The binder covers a largely hydrophobic surface near the N-terminus of its target, a hexapeptide-repeat transferase protein from Cyclobacteriaceae. A helix there presents aliphatic and aromatic side chains, and the loops and short strand that follow offer exposed backbone for hydrogen bonding.

The target sequence is MFHRVWSQIYRLLYLPSHIIIEGDPIDIIIGRNCYFEKGVRISNKSGGKIEIGENNVFLTGVILATYGGAINIGNNCSFNPYCVIYGHGGLWIGNYVRIATHTIIIPANHIFESRDLPITKQGLTKKGIRIGDDVWIGANVTILDNVIVGKGCVIGAGAVVNKNTSDFGVYGGVPSKQIGKR

The starting design, a 72-residue minibinder, is MPKKKKKIKKINIFKDDKVTFDDLKEFAKENDLKYKDHGDYLEIIGPNGNTLIFTKDKKGYIKDVLFLKEER

Predicted structure:
């Protein structure tokens, strides 16, 4: 009991102080040796948890926002400037993942099939997104809800990923299609 | 000249635990953390400027914990 409380006190005292943190800091867990540039925002103000492993890099303008779900990031990942990482239906990112500038990861979609209601009244899908280990995601990529990016994948710049990818595949385009293999 | 702002968040981390200021000071010493005892409340200050403020009840047990974040 006391050891758990002491661990929480220590962790809170070491949260990064030079970036914007919003919400409940008890549910924001950041491992050792993570680097955060000024301008990064981490938010769980809508609820949810953020767990970040060790040796990760978050460059300027990166946004991590749970929107009621969870964001889990492993070790040795890098997020280049102005990536937007949401948590709605849950987001799990493995290890050694590299995500280039302006990439957007959105684990939610508006439901829109009914013509009888405005889209805003039809709700959301929140299936979640998983990204395997050793993945390279290029600049200006959009990863949509209910996608599993297989381990070792390369996603070309500008792609829209709306379907699962095969391990070690190289994908590009809108919507993305496999264009190669590692 | 921009003013520093600290966000204050009440944190519920002491469930059913009987923790005193002396316990917290010992923890701070063991971890090379700075603290300030103001009598009615205790501050523990992290190396990056984040601060926890502890209050106590009439029996001397910790009642409230406030988190203060250094903002830039």
């Amino acid at each position: 009991m006391f050891h758990r409380v002491w661990s929480q006190i220590y962790r809170l005292l070491y949260l990064p102080s030079h970036i914007i943190i919003e919400g409940d800091p008890i549910d924001i867990i950041i491992g050792r040796n993570c680097y955060f540039e000024k301008g990064v925002r981490i938010s769980n103000k809508s609820g949810g948890k953020i767990e970040i492993g060790e040796n990760n890099v978050f460059l300027t303008g990166v946004i991590l926002a749970t929107y009621g779900g969870a964001i889990n990031i492993g070790n040795n990942c890098s997020f280049n400037p102005y990536c937007v990482i949401y948590g709605h239906g849950g987001l799990w990112i493995g290890n050694y993942v590299r995500i280039a500038t302006h990439t957007i990861i959105i684990p939610a979609n508006h439901i829109f099939e009914s013509r009888d209601l405005p889209i805003t009244k039809q709700g959301l899908t929140k299936k979640g997104i998983r990204i395997g280990d050793d993945v390279w995601i290029g600049a200006n990529v959009t990863i949509l809800d209910n996608v599993i990016v297989g381990k070792g994948c390369v996603i070309g710049a500008g792609a829209v990923v709306n379907k699962n990818t095969s391990d070690f595949g190289v994908y590009g385009g809108v919507p993305s299609k496999q264009i190669g293999k590692r | 000249m921009p003013k520093k702002k600290k966000k204050i968040k009440k944190i519920n981390i002491f469930k059913d635990d009987k923790v005193t200021f002396d316990d917290l000071k010992e923890f701070a010493k063991e971890n090379d953390l700075k603290y300030k005892d103001h009598g009615d409340y205790l501050e523990i200050i992290g190396p990056n400027g984040n601060t926890l403020i502890f209050t106590k009840d009439k029996k001397g047990y910790i009642k409230d914990v406030l988190f203060l974040k250094e903002e830039r």

Every structure here is a computed model, and every verdict on binding comes from a prediction of the interface, not from a measurement.

At the start, the binder's first helix lies against target W6, I9 and Y10, with binder F27 touching all three. Binder L52 meets target I9 and L13, and binder F67 meets target L12 and P25. Binder N48, N50 and K69 form hydrogen bonds to the target backbone between L12 and I19. Each variant below is made from the best design so far and compared with it.

The I45->V, P47->L form of the binder is predicted to grip the target about as tightly as the starting design. Binder I45 only grazes target L13, and valine makes no lasting contact. Leucine at 47 keeps proline's contact with target Y14 and, having the amide hydrogen that proline lacks, adds a backbone hydrogen bond with L13. Binder K9, however, leaves target D24 and P25. Gains and losses may cancel, and neither change is kept.

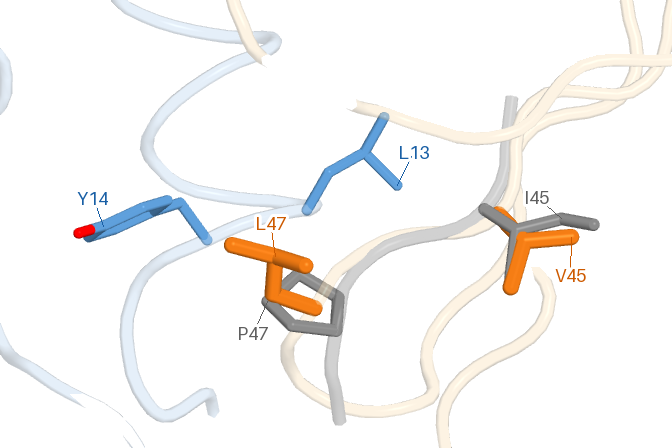
P47->L and I45->V near target L13 and Y14, with the old binder laid onto the new pose; old side chains are gray, new ones orange and target residues blue. Here and below, any dashes link polar atoms that lie close in one sampled model; the description keeps to bonds found in a majority of the models.

Relative to the starting design, G46->V with L52->V is predicted to make a far poorer binder. The model finds no reliable placement on the target. Valine adds bulk where binder G46 skims target L13, and shortens the side chain at 52 that reached I9 and L13. Either could spoil the fit, and both are dropped.

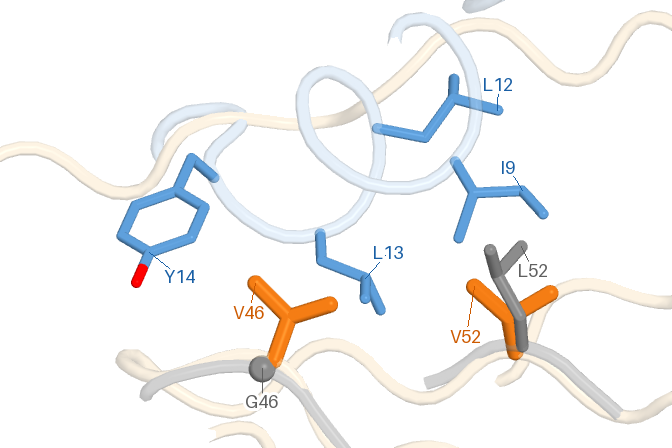
L52->V and G46->V by target I9, L12, L13 and Y14, with the variant laid onto the earlier pose.

The pairing of G46->W and N48->S is classed by the prediction as strongly affinity-reducing. Again the binding mode is uncertain. Tryptophan may not fit where glycine sat beside target L13, while serine may be too short to keep asparagine's hydrogen bond to the backbone of target L15. The pair is discarded without showing which matters more.

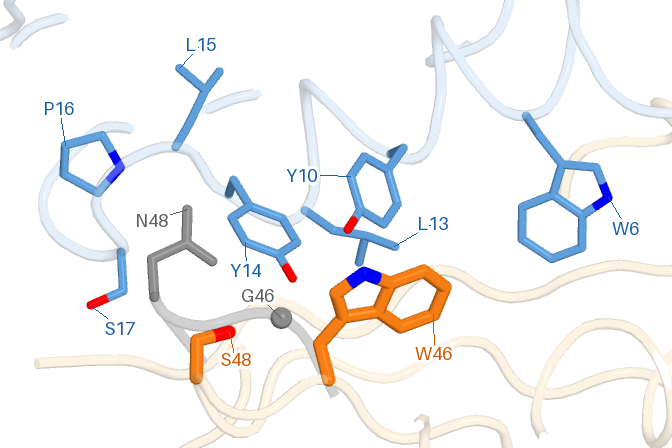
N48->S and G46->W with target W6, Y10 and L13 through S17.

When N50->L is put into the binder, predicted affinity falls. Binder N50 rests against target L13 and hydrogen-bonds to the backbone of L12 and L15. Leucine is similar in size but cannot make such bonds, and the variant has no dependable pose. A polar anchor seems to be needed amid these leucines, so asparagine stays.

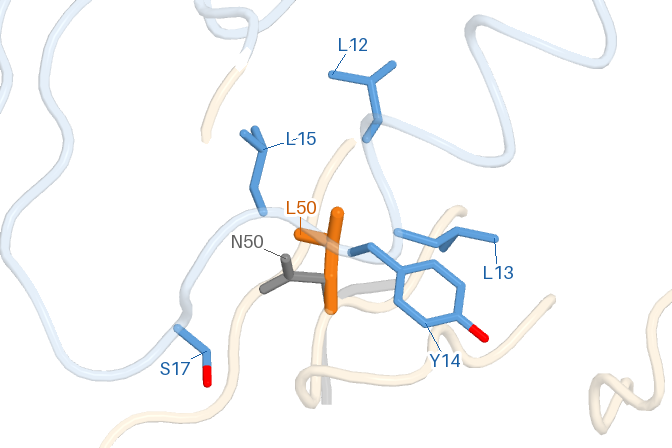
N50->L beside target L12, L13, Y14, L15 and S17, with the variant laid onto the earlier pose.

With F14->D, the modelled hold on the target tightens. Binder F14 lay against target V5, whereas aspartate has no steady partner in this model. Elsewhere, binder I11, I13 and L33 pick up target I9, W6 and Y10 respectively, while binder D23 and F27 leave W6. The gain may come from this resettling, since no direct contact explains it. The variant becomes the best design so far.

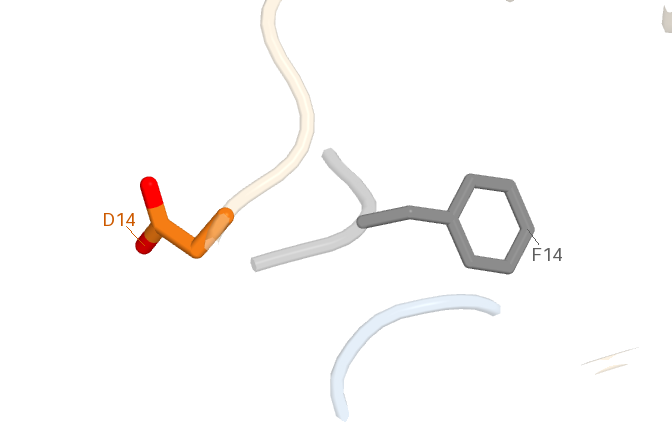
F14->D, with the old binder laid onto the new pose and no target residue close enough to be drawn.

The L52->M form is predicted to grip the target much less tightly. Binder L52 now sits among target I9, Y10 and L13. Methionine keeps I9 and L13 and trades Y10 for L12, while binder I11 loses I9 and binder I13 and V19 lose W6. Because the change is made alone, it suggests that hydrophobicity is not enough here and that leucine's branched shape suits the site. Leucine is retained.

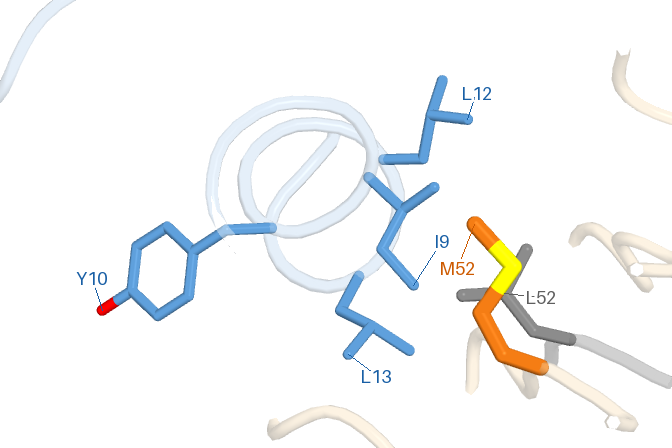
L52->M among target I9, Y10, L12 and L13.

Relative to the best design so far, T51->I with L52->V makes a poorer binder in the prediction. Binder T51 only brushes target L13, and isoleucine finds no steady contact. Valine at 52 still touches L13 but no longer reaches I9 or Y10. An underfilled site is a plausible cause, although the change at 51 may contribute. Neither is kept.

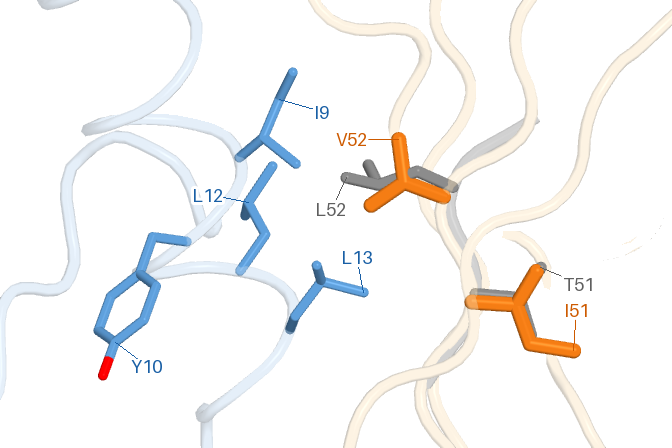
L52->V and T51->I facing target I9, Y10, L12 and L13.

The combination of I11->M and K69->D is predicted to be affinity-reducing. The pose shifts, and methionine at 11 keeps target I9 while exchanging L12 for Q8 and I26. Binder K69 hydrogen-bonded to the backbone of target S17 and I19 and lay along I21. Aspartate, short and unable to donate a hydrogen bond, loses those bonds and scarcely reaches I21. That loss could account for the result, and both changes are set aside.

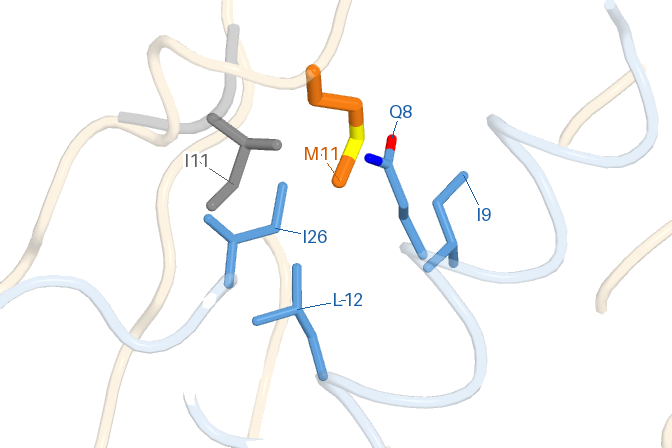
I11->M near target Q8, I9, L12 and I26, with the old binder laid onto the new pose.

When K7->R and L52->R go into the binder, computed affinity falls sharply. Neither lysine nor arginine at 7 has a steady target contact. Arginine at 52 touches target L13 and hydrogen-bonds to the backbone of L12, but gives up I9 and Y10 as the pose moves. A charged group probably sits poorly in this nonpolar patch, even with a hydrogen bond to offset it. The pair is dropped.

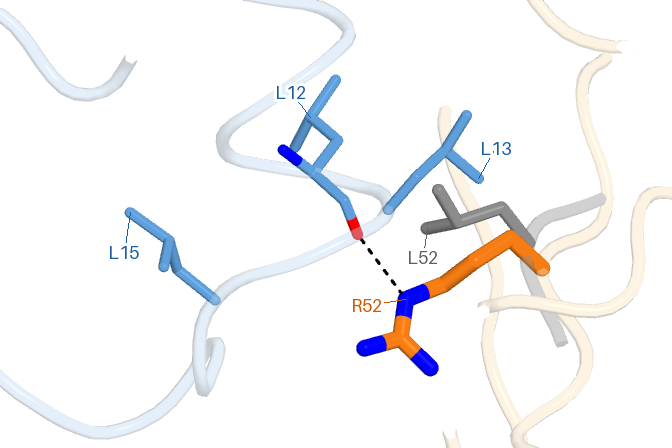
L52->R by target L12, L13 and L15, with the old binder laid onto the new pose.

With V19->I and L33->Y, the predicted hold loosens. Both side chains grow and switch partners: binder position 19 moves from target W6 to V5, and position 33 from Y10 to L13 and Y14. Binder F27 also loses Y10. The added bulk may disturb the fit around the target's aromatic rings, and neither change is carried forward.

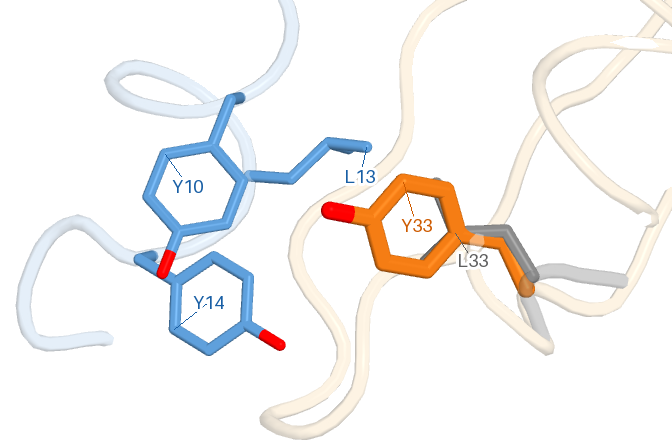
L33->Y beside target Y10, L13 and Y14.

The K69->N form is expected to grip the target less tightly. Lysine's hydrogen bonds to the backbone of target S17 and I19 disappear, and asparagine only skims P16, S17, I19 and I21. Asparagine can donate hydrogen bonds, so this isolated change suggests that reach matters at 69 and polarity alone is insufficient. The variant is not kept.

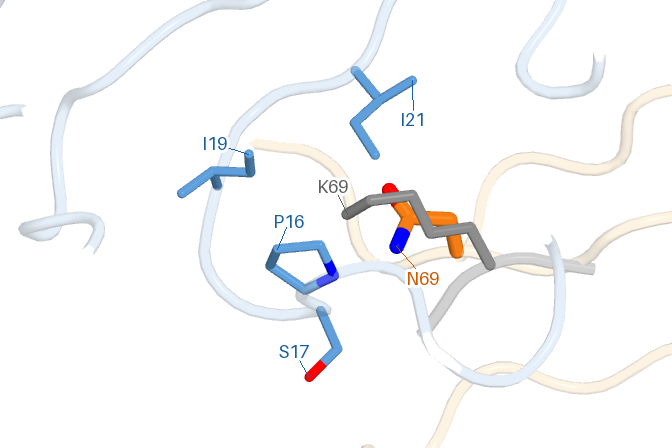
K69->N near target P16, S17, I19 and I21.

Relative to the best design so far, K9->Y with E71->Q makes a better binder in the prediction. Binder K9 touched only target P25. Tyrosine lies against both P25 and I21 and hydrogen-bonds to the I21 backbone, which binder K7 now also reaches. Glutamine at 71 brushes target S17 and I19, where glutamate had no steady contact. The ring's wider contact is a likely contributor, though its effect is not isolated. Both changes join F14->D in the best design so far.

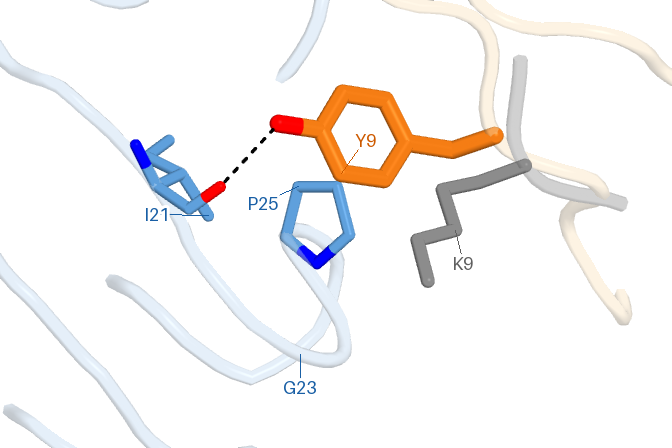
K9->Y against target I21, G23 and P25.

Taken together, P47->V and F67->K are predicted to be strongly affinity-reducing. Valine at 47 keeps target Y14 and adds a backbone hydrogen bond with L13, much as leucine did. Binder F67 sat among target L12, L15 and P25, whereas lysine only grazes L12 and S17. The pose shifts, and binder K7 and Y9 lose their bonds to target I21. The missing aromatic ring is the more likely cause, but the changes are tested only together, and both are dropped.

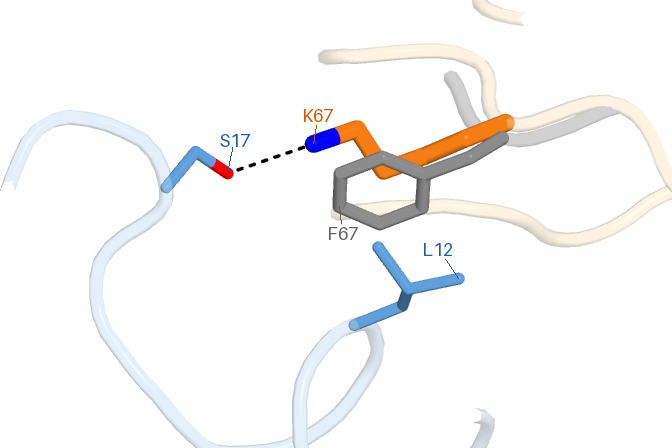
F67->K near target L12 and S17, with the old binder laid onto the new pose.

When L52->Y and K69->P are introduced, predicted affinity drops steeply. No trustworthy pose emerges. Tyrosine may crowd the place that leucine occupies against target I9 and L13. Proline cannot reproduce lysine's hydrogen bonds, now to the backbone of target P16 and I19, and may distort the binder's strand. Neither change is kept.

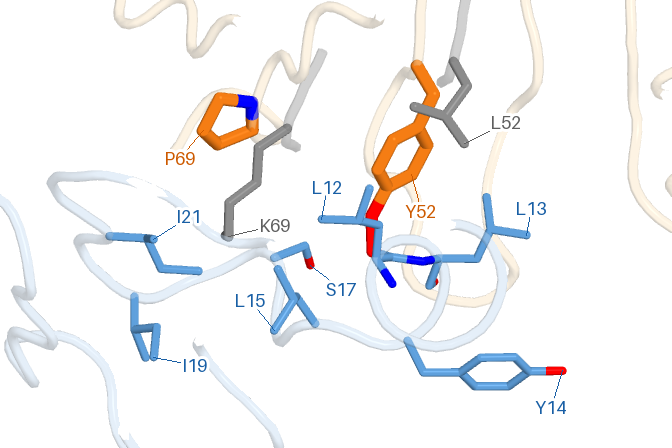
L52->Y and K69->P with target L12 through L15, S17, I19 and I21.

With F27->L and K69->M, the modelled hold is about unchanged. Leucine at 27 keeps target W6 and Y10, loses I9 and picks up F2 and H3. Methionine at 69 gives up lysine's hydrogen bonds but lies against target S17 and I21. A long side chain may therefore serve without those bonds, unless the change at 27 masks a loss. The best design so far stands.

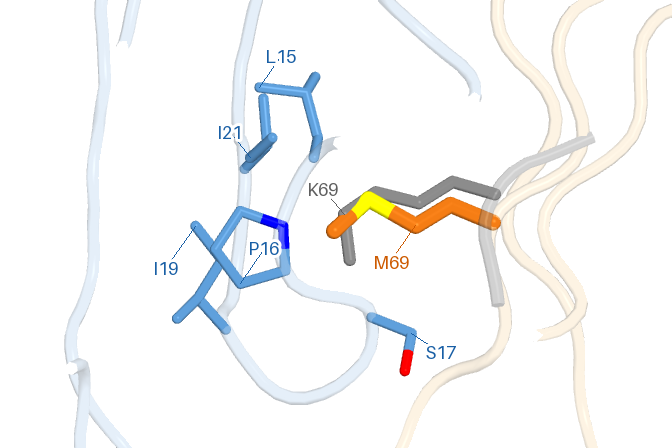
K69->M alongside target L15, P16, S17, I19 and I21.

The Y9->F, L33->I form is predicted to grip the target about as tightly as the best design so far. Phenylalanine keeps tyrosine's contacts with target I21 and P25 but loses the hydrogen bond. Isoleucine at 33 meets target Y10, whereas leucine only grazed L13 and Y14. The ring at 9 may matter more than its hydroxyl, although the second change could be compensating. Neither is carried forward.

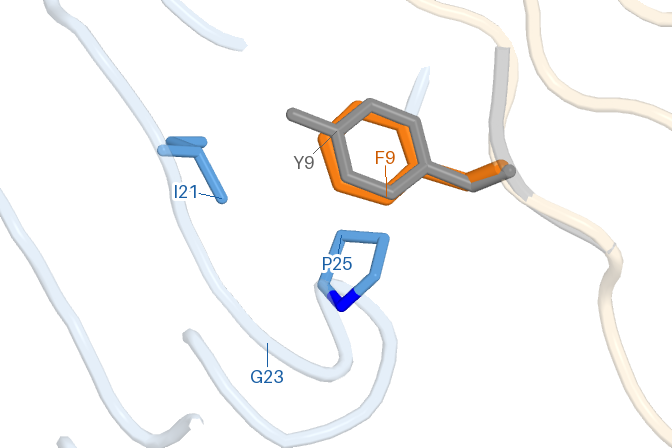
Y9->F against target I21, G23 and P25.

Relative to the best design so far, D17->G with K69->H is predicted to make a better binder. Glycine gives up binder D17's contact with target V5. Histidine keeps the hydrogen bond to the backbone of target P16, loses the one to I19, and lies against S17, I19 and I21. Its ring may suit this loop by combining a donor with a flat packing surface, though glycine could also help by easing the binder's own loop. Both changes are kept.

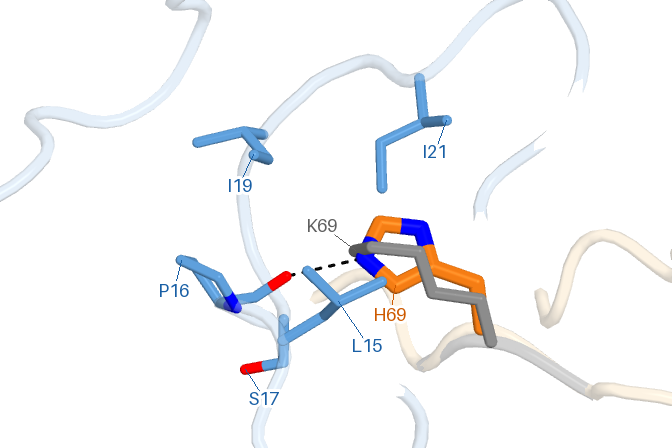
K69->H alongside target L15, P16, S17, I19 and I21.

This last variant is the best overall, and it carries K9->Y, F14->D, D17->G, K69->H and E71->Q. It is predicted to bind far better than the starting design, with a confidently modelled interface in which binder D14 forms a salt bridge with target R4.

The final sequence is MPKKKKKIYKINIDKDGKVTFDDLKEFAKENDLKYKDHGDYLEIIGPNGNTLIFTKDKKGYIKDVLFLHEQR

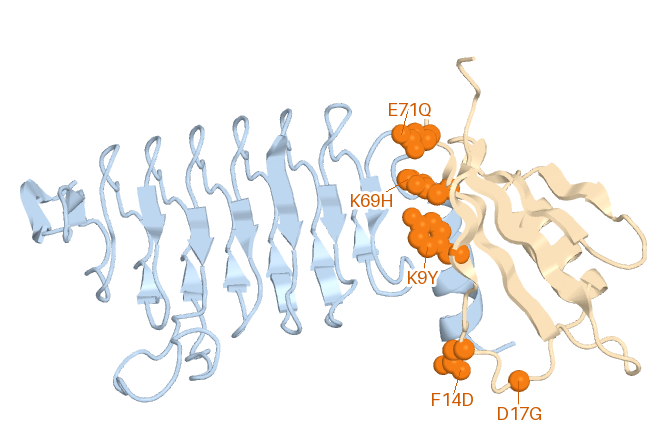
The whole final complex, with the target pale blue, the binder pale orange and the side chains that differ from the start as orange spheres.

Against this target, the predictions favor closely fitted hydrophobic packing along the helix, bordered by hydrogen bonds to exposed backbone. Leucine is preferred at binder position 52, against target I9, L12 and L13, where even methionine fares much worse. Binder position 50 is best left as asparagine, bonding to the target backbone around L13 and L15. Position 27 covers target W6 and Y10 with phenylalanine or perhaps leucine. Paired changes point, less firmly, to aromatic rings at 67, against target L12, L15 and P25, and at 9, against I21 and P25. Position 69 appears to need a side chain that can lie against target I21, with histidine present in the best design, and aspartate is favored over phenylalanine at 14, near target R4.

The predictions argue against losing the polar anchor at binder position 50, shortening 69 or reshaping 52. More tentatively, because these changes come only in pairs, they also disfavor a charge at 52 or 67, a side chain in place of glycine at 46, and added bulk at 19 and 33 together.